Nanobody mutations at the surface of a DUF934 domain-containing protein

An arginine on a helix, followed in sequence by a valine, another arginine and a leucine, marks the site examined here on the target, a DUF934 domain-containing protein. This stretch offers a binder both charged groups and nonpolar surface.

Target sequence: MNNLIRLRDGVAEVCRDDPWQLLRELPDALPPGPLLLPLAAWLERRGEAGAAAPWLAPDDEVEALLPHFAELPLIAVDFPSFRDGRGYSLAYLLRVRLGWSGELRAVGDVLRDQLSHMRQCGFDAFAVREDKNVEDALKGLAGLSVLYGRSAIEPRPLFRRR

Starting nanobody sequence: QVQLVETGGGLVQPGGSLRLSCTASGFILRDNPTRWVRQAPGKGLEWLSGITANSDTTTYADSVKGRFTISRDNAKNTLYLQMNSLQPDDTAVYFCAAHLVNLDPFLGIFDYRDYWGQGTQVTVSS

This is the structural model for those sequences.
């Protein structure tokens, strides 16, 4: 995918060699992988191509993925509009209630001003909308390295120091 | 210190039953999603069953649905796997695992990590 930002070792960086192709509408014959498929299609057709991973629509039931967590390379969550807040709730459920520990990728209408809140909800990869400058969008996470620097100086996280 | 300790494995004949236990220390099982996973000799990890945080929703892999039952005793901080109708292809090391999340007022979901027990061997053989 283009315009991808990923968190690696607490550092946000642009990823220029991401191999994943997002499919919103499925052809009769799937292209070679790796593919991001709609949840229902991933559940039914994931064996038809190379590597495949699901993307979640805002009203998808995330519990359907729980039996597959050990085999999933990533989970993507779609933002049909930057005003749509449901994707934040899905991310929180995946991380906190279901225990997803792999890559959690925001896709769709993803803009600079959302990235800090997306990270706070558990996202660690951000496919910024293709018409935006990804280096400018990266500034939406600029405060992260300062916070991680403070954590590295203090061996306990800030909330544990109190 | 976070720790998970599995017990209850052993040798059992085909068609038999075992109950595995996983006792947690250093965190509260009810507040954190937990699961059972197995690894057969020379194979990858296979997720078997999970129980969600705070809502007690249980899920099962198709391969064990109807034969295995996950449960949690919150007073004992212990996760269970009741295994019935065991077959030779259920032979594996069985692990419990927990997903712990660190929350920060400024960072939100600050850190998250999986913790695993050492595993317990289950052998199904005549």
């Amino acid at each position: 995918m283009n315009n991808l930002i990923r968190l690696r070792d607490g550092v946000a960086e642009v990823c220029r060699d991401d191999p994943w192709q997002l499919l919103r509408e499925l052809p009769d014959a799937l292209p070679p992988g790796p593919l991001l498929l709609p949840l229902a299609a991933w559940l039914e057709r994931r064996g038809e191509a190379g590597a495949a991973a699901p993307w979640l629509a805002p009203d998808d039931e995330v519990e359907a993925l729980l039996p597959h967590f050990a085999e999933l390379p990533l989970i993507a969550v779609d933002f049909p509009s930057f005003r749509d807040g449901r994707g934040y709730s899905l991310a929180y459920l995946l991380r906190v209630r279901l225990g997803w520990s792999g890559e959690l990728r925001a896709v769709g209408d993803v803009l600079r001003d959302q990235l800090s809140h997306m990270r706070q909800c558990g996202f660690d990869a951000f496919a910024v909308r293709e018409d935006k400058n990804v280096e400018d969008a990266l500034k939406g996470l600029a405060g992260l390295s300062v916070l991680y620097g403070r954590s590295a100086i203090e061996p306990r996280p800030l909330f544990r120091r109190r | 210190q976070v720790q998970l300790v599995e017990t209850g494995g052993g040798l059992v004949q085909p068609g038999g039953s075992l109950r595995l236990s996983c006792t947690a220390s250093g965190f509260i099982l009810r507040d954190n999603p937990t699961r059972w996973v197995r690894q057969a000799p020379g194979k990858g990890l296979e997720w078997l069953s999970g129980i969600t945080a705070n809502s007690d929703t249980t899920t099962y892999a198709d391969s064990v649905k109807g034969r295995f039952t996950i449960s949690r005793d919150n007073a004992k901080n212990t996760l269970y796997l009741q295994m019935n109708s065991l077959q030779p292809d259920d032979t594996a090391v069985y692990f419990c695992a927990a997903h712990l999340v660190n929350l920060d007022p400024f960072l939100g979901i600050f850190d998250y990590r999986d913790y695993w027990g050492q595993g317990t061997q289950v052998t199904v053989s005549s």

All structures and effects on binding are computed predictions, not measurements. Residues are numbered sequentially along each chain, not by an antibody scheme.

In the starting model, all three binding loops of the nanobody (CDR1, CDR2 and CDR3) meet the target between that arginine, R95, and G99. CDR3 also reaches target R119 and Q120, while binder W47 and T59 rest against target L66. Each mutant is made from, and compared with, the best design so far, called the working design.

The first mutant changes G to S at position 108 in CDR3, where the glycine only grazes target Q120. The mutation is predicted to compromise affinity severely. No reliable binding pose emerges, so contacts cannot explain the loss, although a small polar side chain might favor a different loop shape.

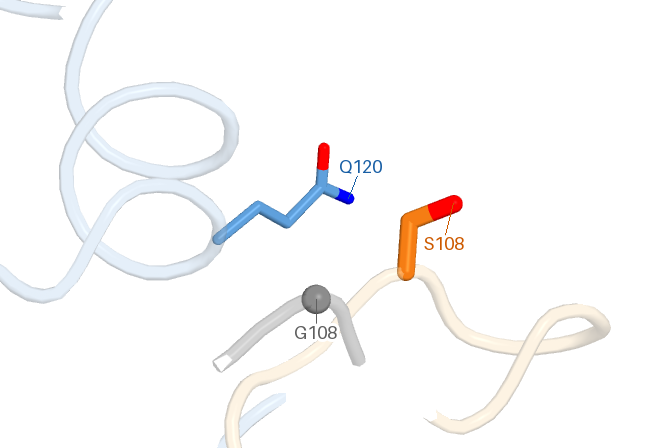
G to S at position 108 beside target Q120, with the old side chain in gray, the new one in orange and the target in blue. Each close-up shows one of several predicted models, with close polar atoms joined by dashes; the description keeps to bonds found in a majority of the models.

Y112 in CDR3 hydrogen-bonds to target R95 and D124 and lies against R95 and S101. Should the binder carry Y to E at position 112, its predicted affinity falls sharply. The complex can no longer be modelled with confidence. A plausible cause is repulsion between the new carboxylate and target D124.

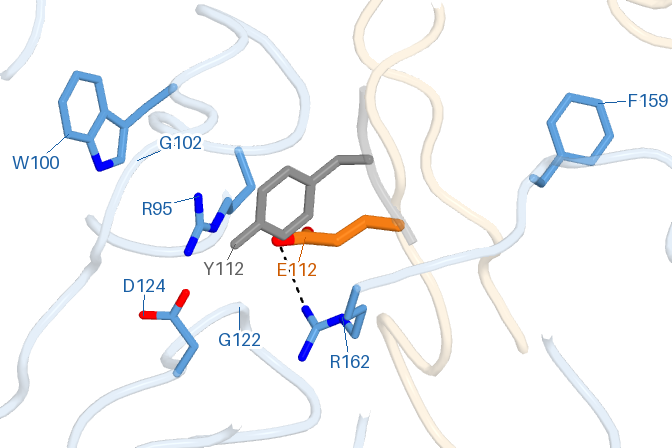
Y to E at position 112, with target residues including R95, W100 and D124.

In CDR2, T to I at position 52 replaces a threonine that sits at the edge of contact with target L66, R97 and L98. The change leaves the binder's modelled hold tighter, and this mutant becomes the working design. The isoleucine packs against target E63, R97 and L98, and binder A53 gains a further backbone hydrogen bond to R97. The larger nonpolar side chain probably fills space that threonine leaves open.

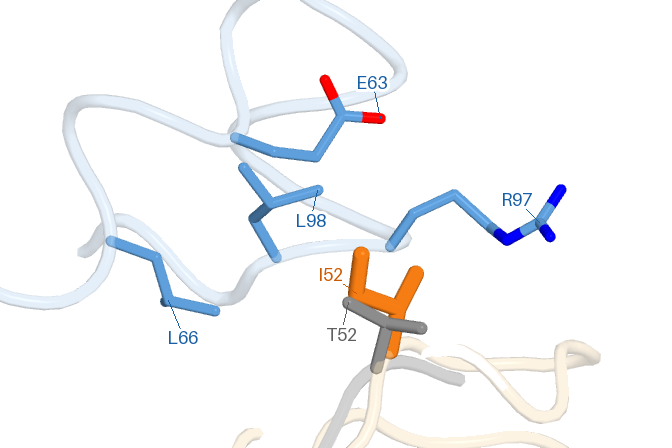
T to I at position 52, with target E63, L66, R97 and L98.

I109 in CDR3 nestles against target R95, V96 and C121, while its backbone hydrogen-bonds to R119 and Q120. Bearing I to Q at position 109, the binder is expected to bind far less strongly. No dependable pose is found. The isoleucine's surroundings suggest that a polar amide would be partly buried without suitable partners.

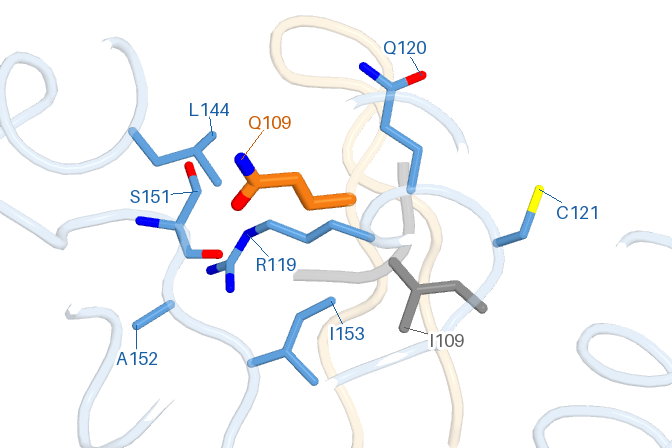
I to Q at position 109, with target residues including R119, Q120 and C121.

V to L at position 101 lengthens a CDR3 side chain that rests on target V96. The mutation seems to leave predicted affinity intact, and the working design keeps valine. Leucine also meets V96, although binder P33 loses its contact with that residue. Either aliphatic side chain apparently covers this nonpolar spot adequately.

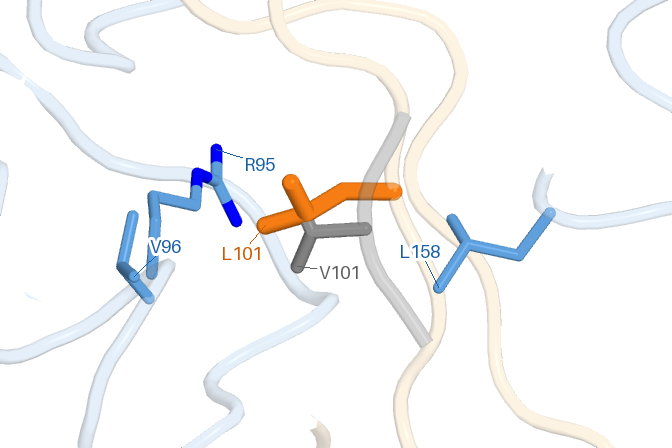
V to L at position 101, with target R95, V96 and L158.

P33 in CDR1 lies across target V96, R97, L98 and G99. The P to D mutation at position 33 greatly compromises computed affinity. The mutant has no trustworthy pose to inspect. Aspartate probably pays heavily for shedding water against this patch, and the loop may also miss proline's rigidity.

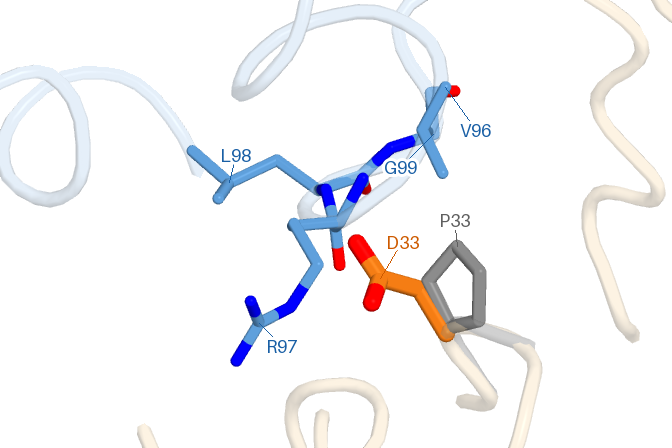
P to D at position 33, with the mutant laid onto the earlier design's pose beside target V96, R97, L98 and G99.

L103 in CDR3 makes only glancing contact with target Y92. Should the binder carry L to K at position 103, its affinity is predicted to hold steady, so the mutation is not kept. The lysine hydrogen-bonds to Y92, but such a bond may gain little where water can compete for both partners.

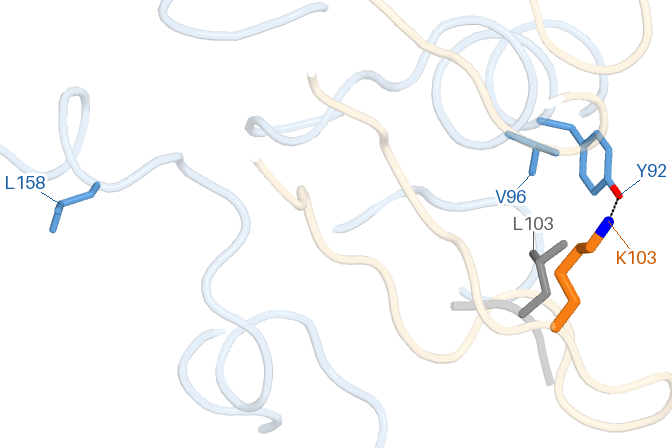
L to K at position 103, with target Y92, V96 and L158.

L to I at position 103 exchanges the same leucine, at the fringe of target Y92, for its isomer. This leaves the modelled hold about as it was, and leucine stays. Isoleucine merely brushes target Y92 and V96. Since charged and aliphatic residues fare alike, this side chain probably contributes little.

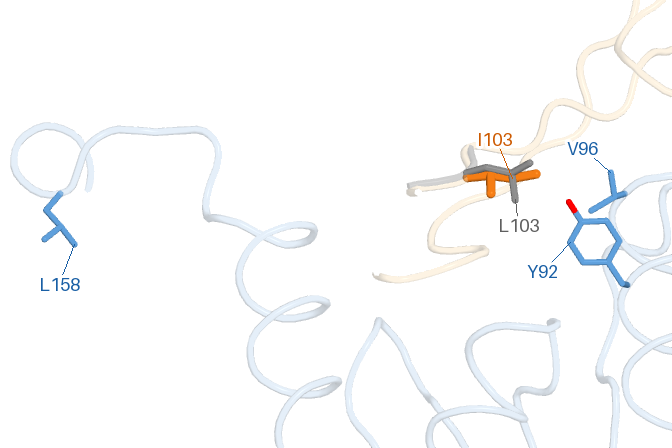
L to I at position 103, with target Y92, V96 and L158.

Y to N at position 112 removes the tyrosine that, in the working design, hydrogen-bonds to target R95 and leans on R95 and S101. Bearing this substitution, the binder is predicted to bind with much the same strength, and tyrosine is retained. Asparagine only skims target R95, W100 and S101. The ring thus appears dispensable, which points to charge as the trouble with glutamate.

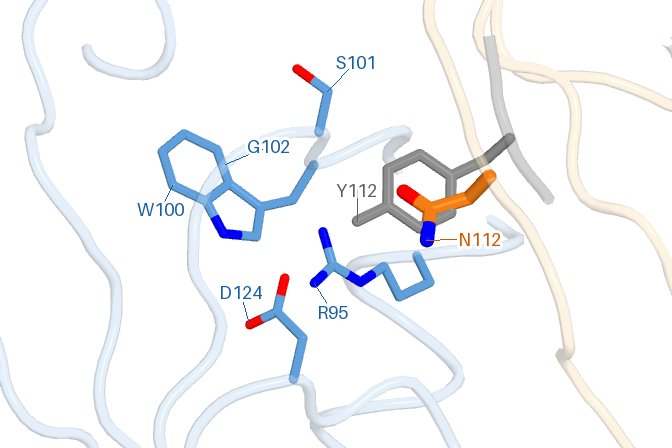
Y to N at position 112, with target residues including R95, W100 and S101.

F110 in CDR3 presses against target L147. F to L at position 110 seems to enhance affinity in the model, and the mutation joins the working design. The L147 contact gives way to a hydrogen bond from the leucine's backbone to target Y148, while binder P33 loses contact with target V96. The smaller side chain may let the loop settle more comfortably.

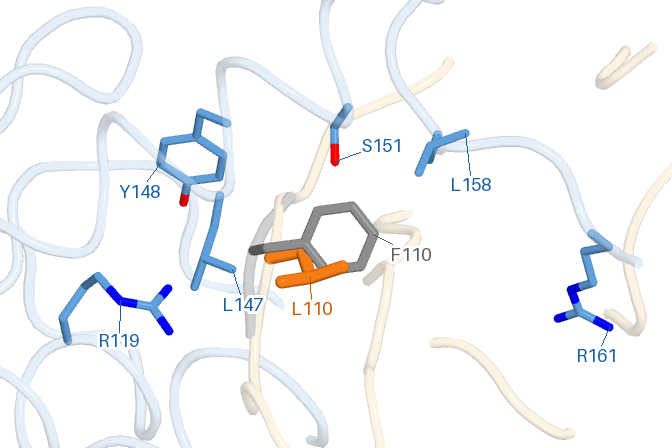
F to L at position 110, with target residues including R119, L147 and Y148.

N102 in CDR3 scarcely reaches target L158. The N to D mutation at position 102 spares predicted affinity and is not carried forward. Aspartate lightly touches target R150, P157 and F159, presumably too loosely to profit from the arginine's opposite charge.

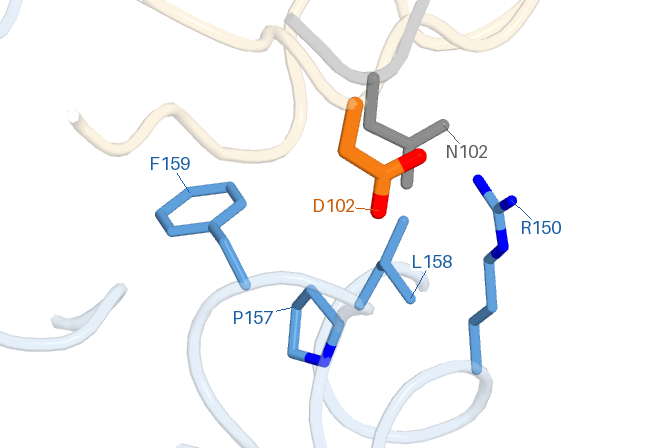
N to D at position 102, with target R150, P157, L158 and F159.

D114, near the end of CDR3, hydrogen-bonds to target S101. Should the binder carry D to H at position 114, its computed affinity drops steeply. The nanobody shifts, the histidine's backbone pairs with that of target I153, and binder L107 and I109 lose their backbone bonds to target R119. The small hydrogen-bond acceptor may therefore help keep the whole loop in register.

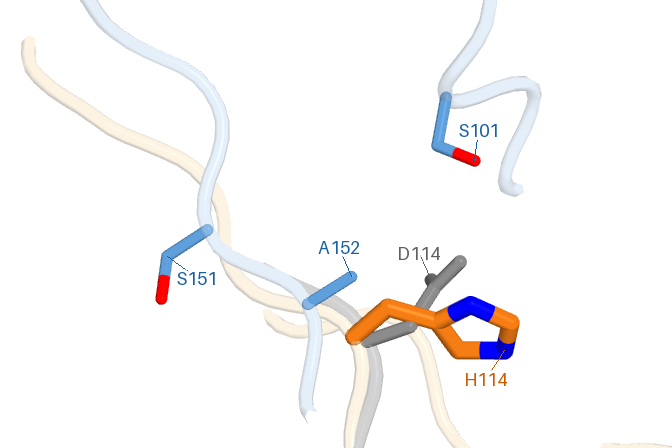
D to H at position 114, with the old binder laid onto the new pose beside target S101, S151 and A152.

G to M at position 108 puts a long side chain on the CDR3 glycine that grazes target Q120. The predicted hold remains about as it was, and glycine stays. Methionine lies against Q120 in a shifted pose, where binder L107 trades its backbone bond to target R119 for one to Y92, and binder I109 also meets Y92. Lack of room is thus an unlikely explanation for the serine result, although that mutant comes from an earlier working design.

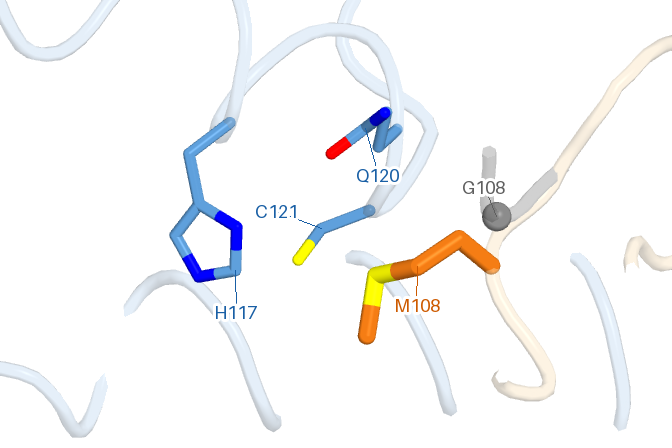
G to M at position 108, with target H117, Q120 and C121.

V to Q at position 101 replaces the CDR3 valine that covers target V96. With this substitution, the binder is expected to bind much less strongly. Glutamine hydrogen-bonds to the backbone of V96 in place of the packing contact. Given that leucine is tolerated, nonpolar contact seems to be what counts here.

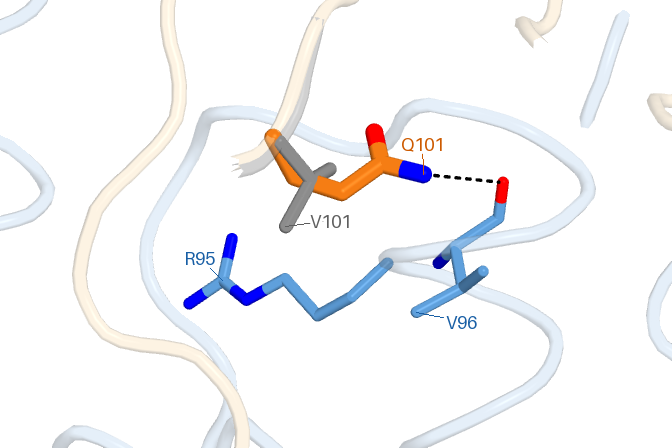
V to Q at position 101, with the old binder laid onto the new pose beside target R95 and V96.

I to Y at position 109 alters the CDR3 residue seated on target R95, V96 and C121 and linked through its backbone to R119 and Q120. The mutation seems to diminish modelled affinity greatly. Tyrosine lies against R119 and Q120, hydrogen-bonding to R119, and the pose shifts so that binder L110 takes over V96 and C121. Bonds from binder L107 to target R119 and from binder Y112 to target D124 disappear. Taken with the glutamine result, this suggests a niche suited to a compact aliphatic group.

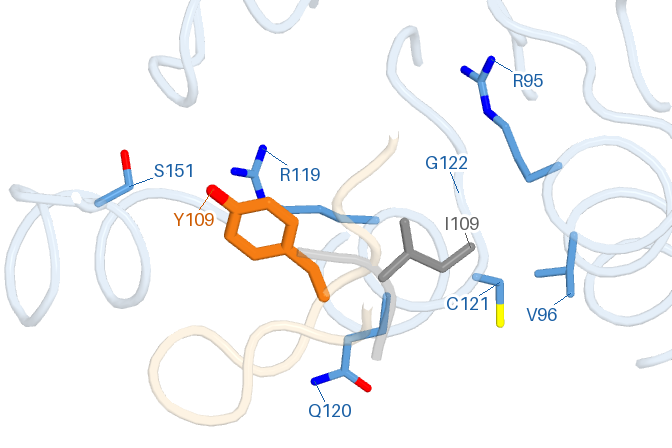
I to Y at position 109, with target residues including R95, V96, R119, Q120 and C121.

I28 in CDR1 has only marginal contact with target R161. The I to V mutation at position 28 is predicted to spare affinity and is not adopted. Valine makes no lasting contact with the target, consistent with a position outside the core of the interface.

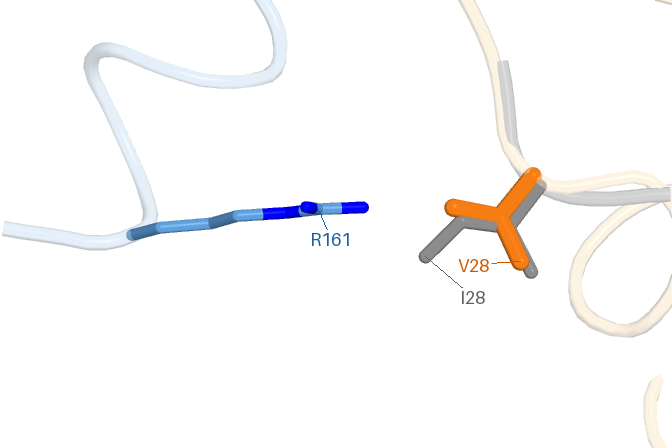
I to V at position 28, with target R161.

A double mutant combines G to Q at position 26 in CDR1 with H to F at position 99 in CDR3. The glycine has no stable target contact, whereas the histidine hydrogen-bonds to the backbone of target R95 and G99 and rests on G99 and S101. Should the binder carry both, its predicted affinity falls, and neither is kept. Q26 stays clear of the target, while F99 lies against target R95, G99, W100 and S101 in a shifted pose. Loss of the histidine's hydrogen bonds is the likelier cause, though neither mutation is tested alone.

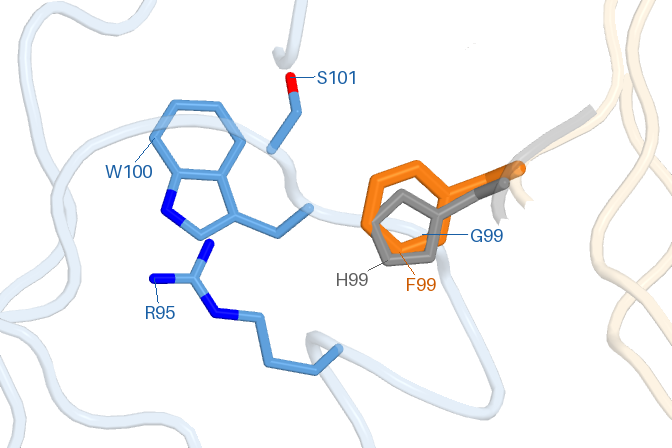
H to F at position 99, with target R95, G99, W100 and S101.

Another mutant pairs N to Y at position 32 in CDR1 with L to G at position 107 in CDR3. The asparagine has no persistent target contact, while the leucine touches target L147 and bonds through its backbone to R119. The pair leaves the computed hold tighter, and both enter the working design. Y32 makes no lasting contact either, but the pose shifts and the G107 backbone bonds to target Y92. Binder I109 gains packing against Y92 and binder L110 a backbone bond to target R119, while binder Y112 loses its bond to target D124. Glycine's flexibility may allow this rearrangement, but the gain cannot be assigned to either mutation alone.

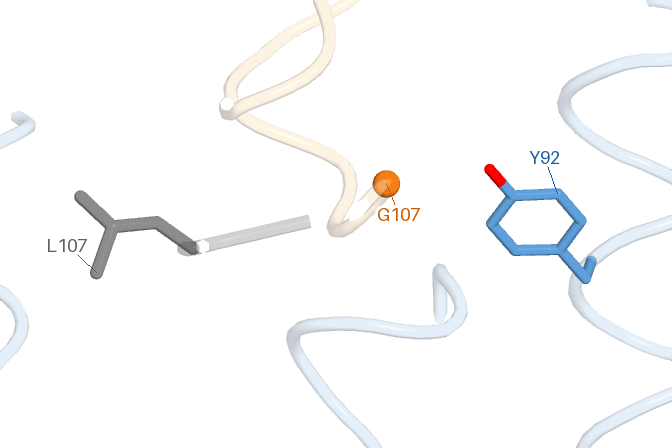
L to G at position 107, with the old binder laid onto the new pose beside target Y92.

The best design overall carries N to Y at position 32, T to I at position 52, L to G at position 107 and F to L at position 110. It is predicted to bind far better than the starting nanobody, and its interface is modelled with confidence.

Final nanobody sequence: QVQLVETGGGLVQPGGSLRLSCTASGFILRDYPTRWVRQAPGKGLEWLSGIIANSDTTTYADSVKGRFTISRDNAKNTLYLQMNSLQPDDTAVYFCAAHLVNLDPFGGILDYRDYWGQGTQVTVSS

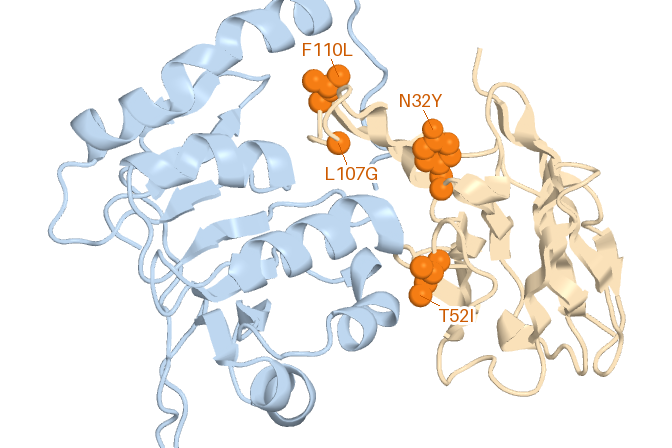
The whole final complex, with the target in pale blue, the binder in pale orange and the side chains that differ from the start as orange spheres.

Against this target, the predictions favor nonpolar cover for the stretch from R95 to G99. On the binder, that means proline at position 33, isoleucine at 52 and 109, and valine or leucine at 101. Around this core, they favor keeping the hydrogen bonds from binder H99 to the target backbone and from binder D114 to target S101. CDR3 engages target Y92, R119 and Q120 largely through its own backbone, and fares best with leucine at 110 and with glycine at 107, the latter tested only alongside tyrosine at 32.

Binder positions 28, 102 and 103 tolerate the changes tried, as does 108 with methionine and 112 with asparagine. The predictions argue against an acidic residue at 33 or 112, glutamine at 101 or 109, tyrosine at 109, serine at 108 and histidine at 114. In particular, they disfavor trading nonpolar packing around target V96 for a new hydrogen bond.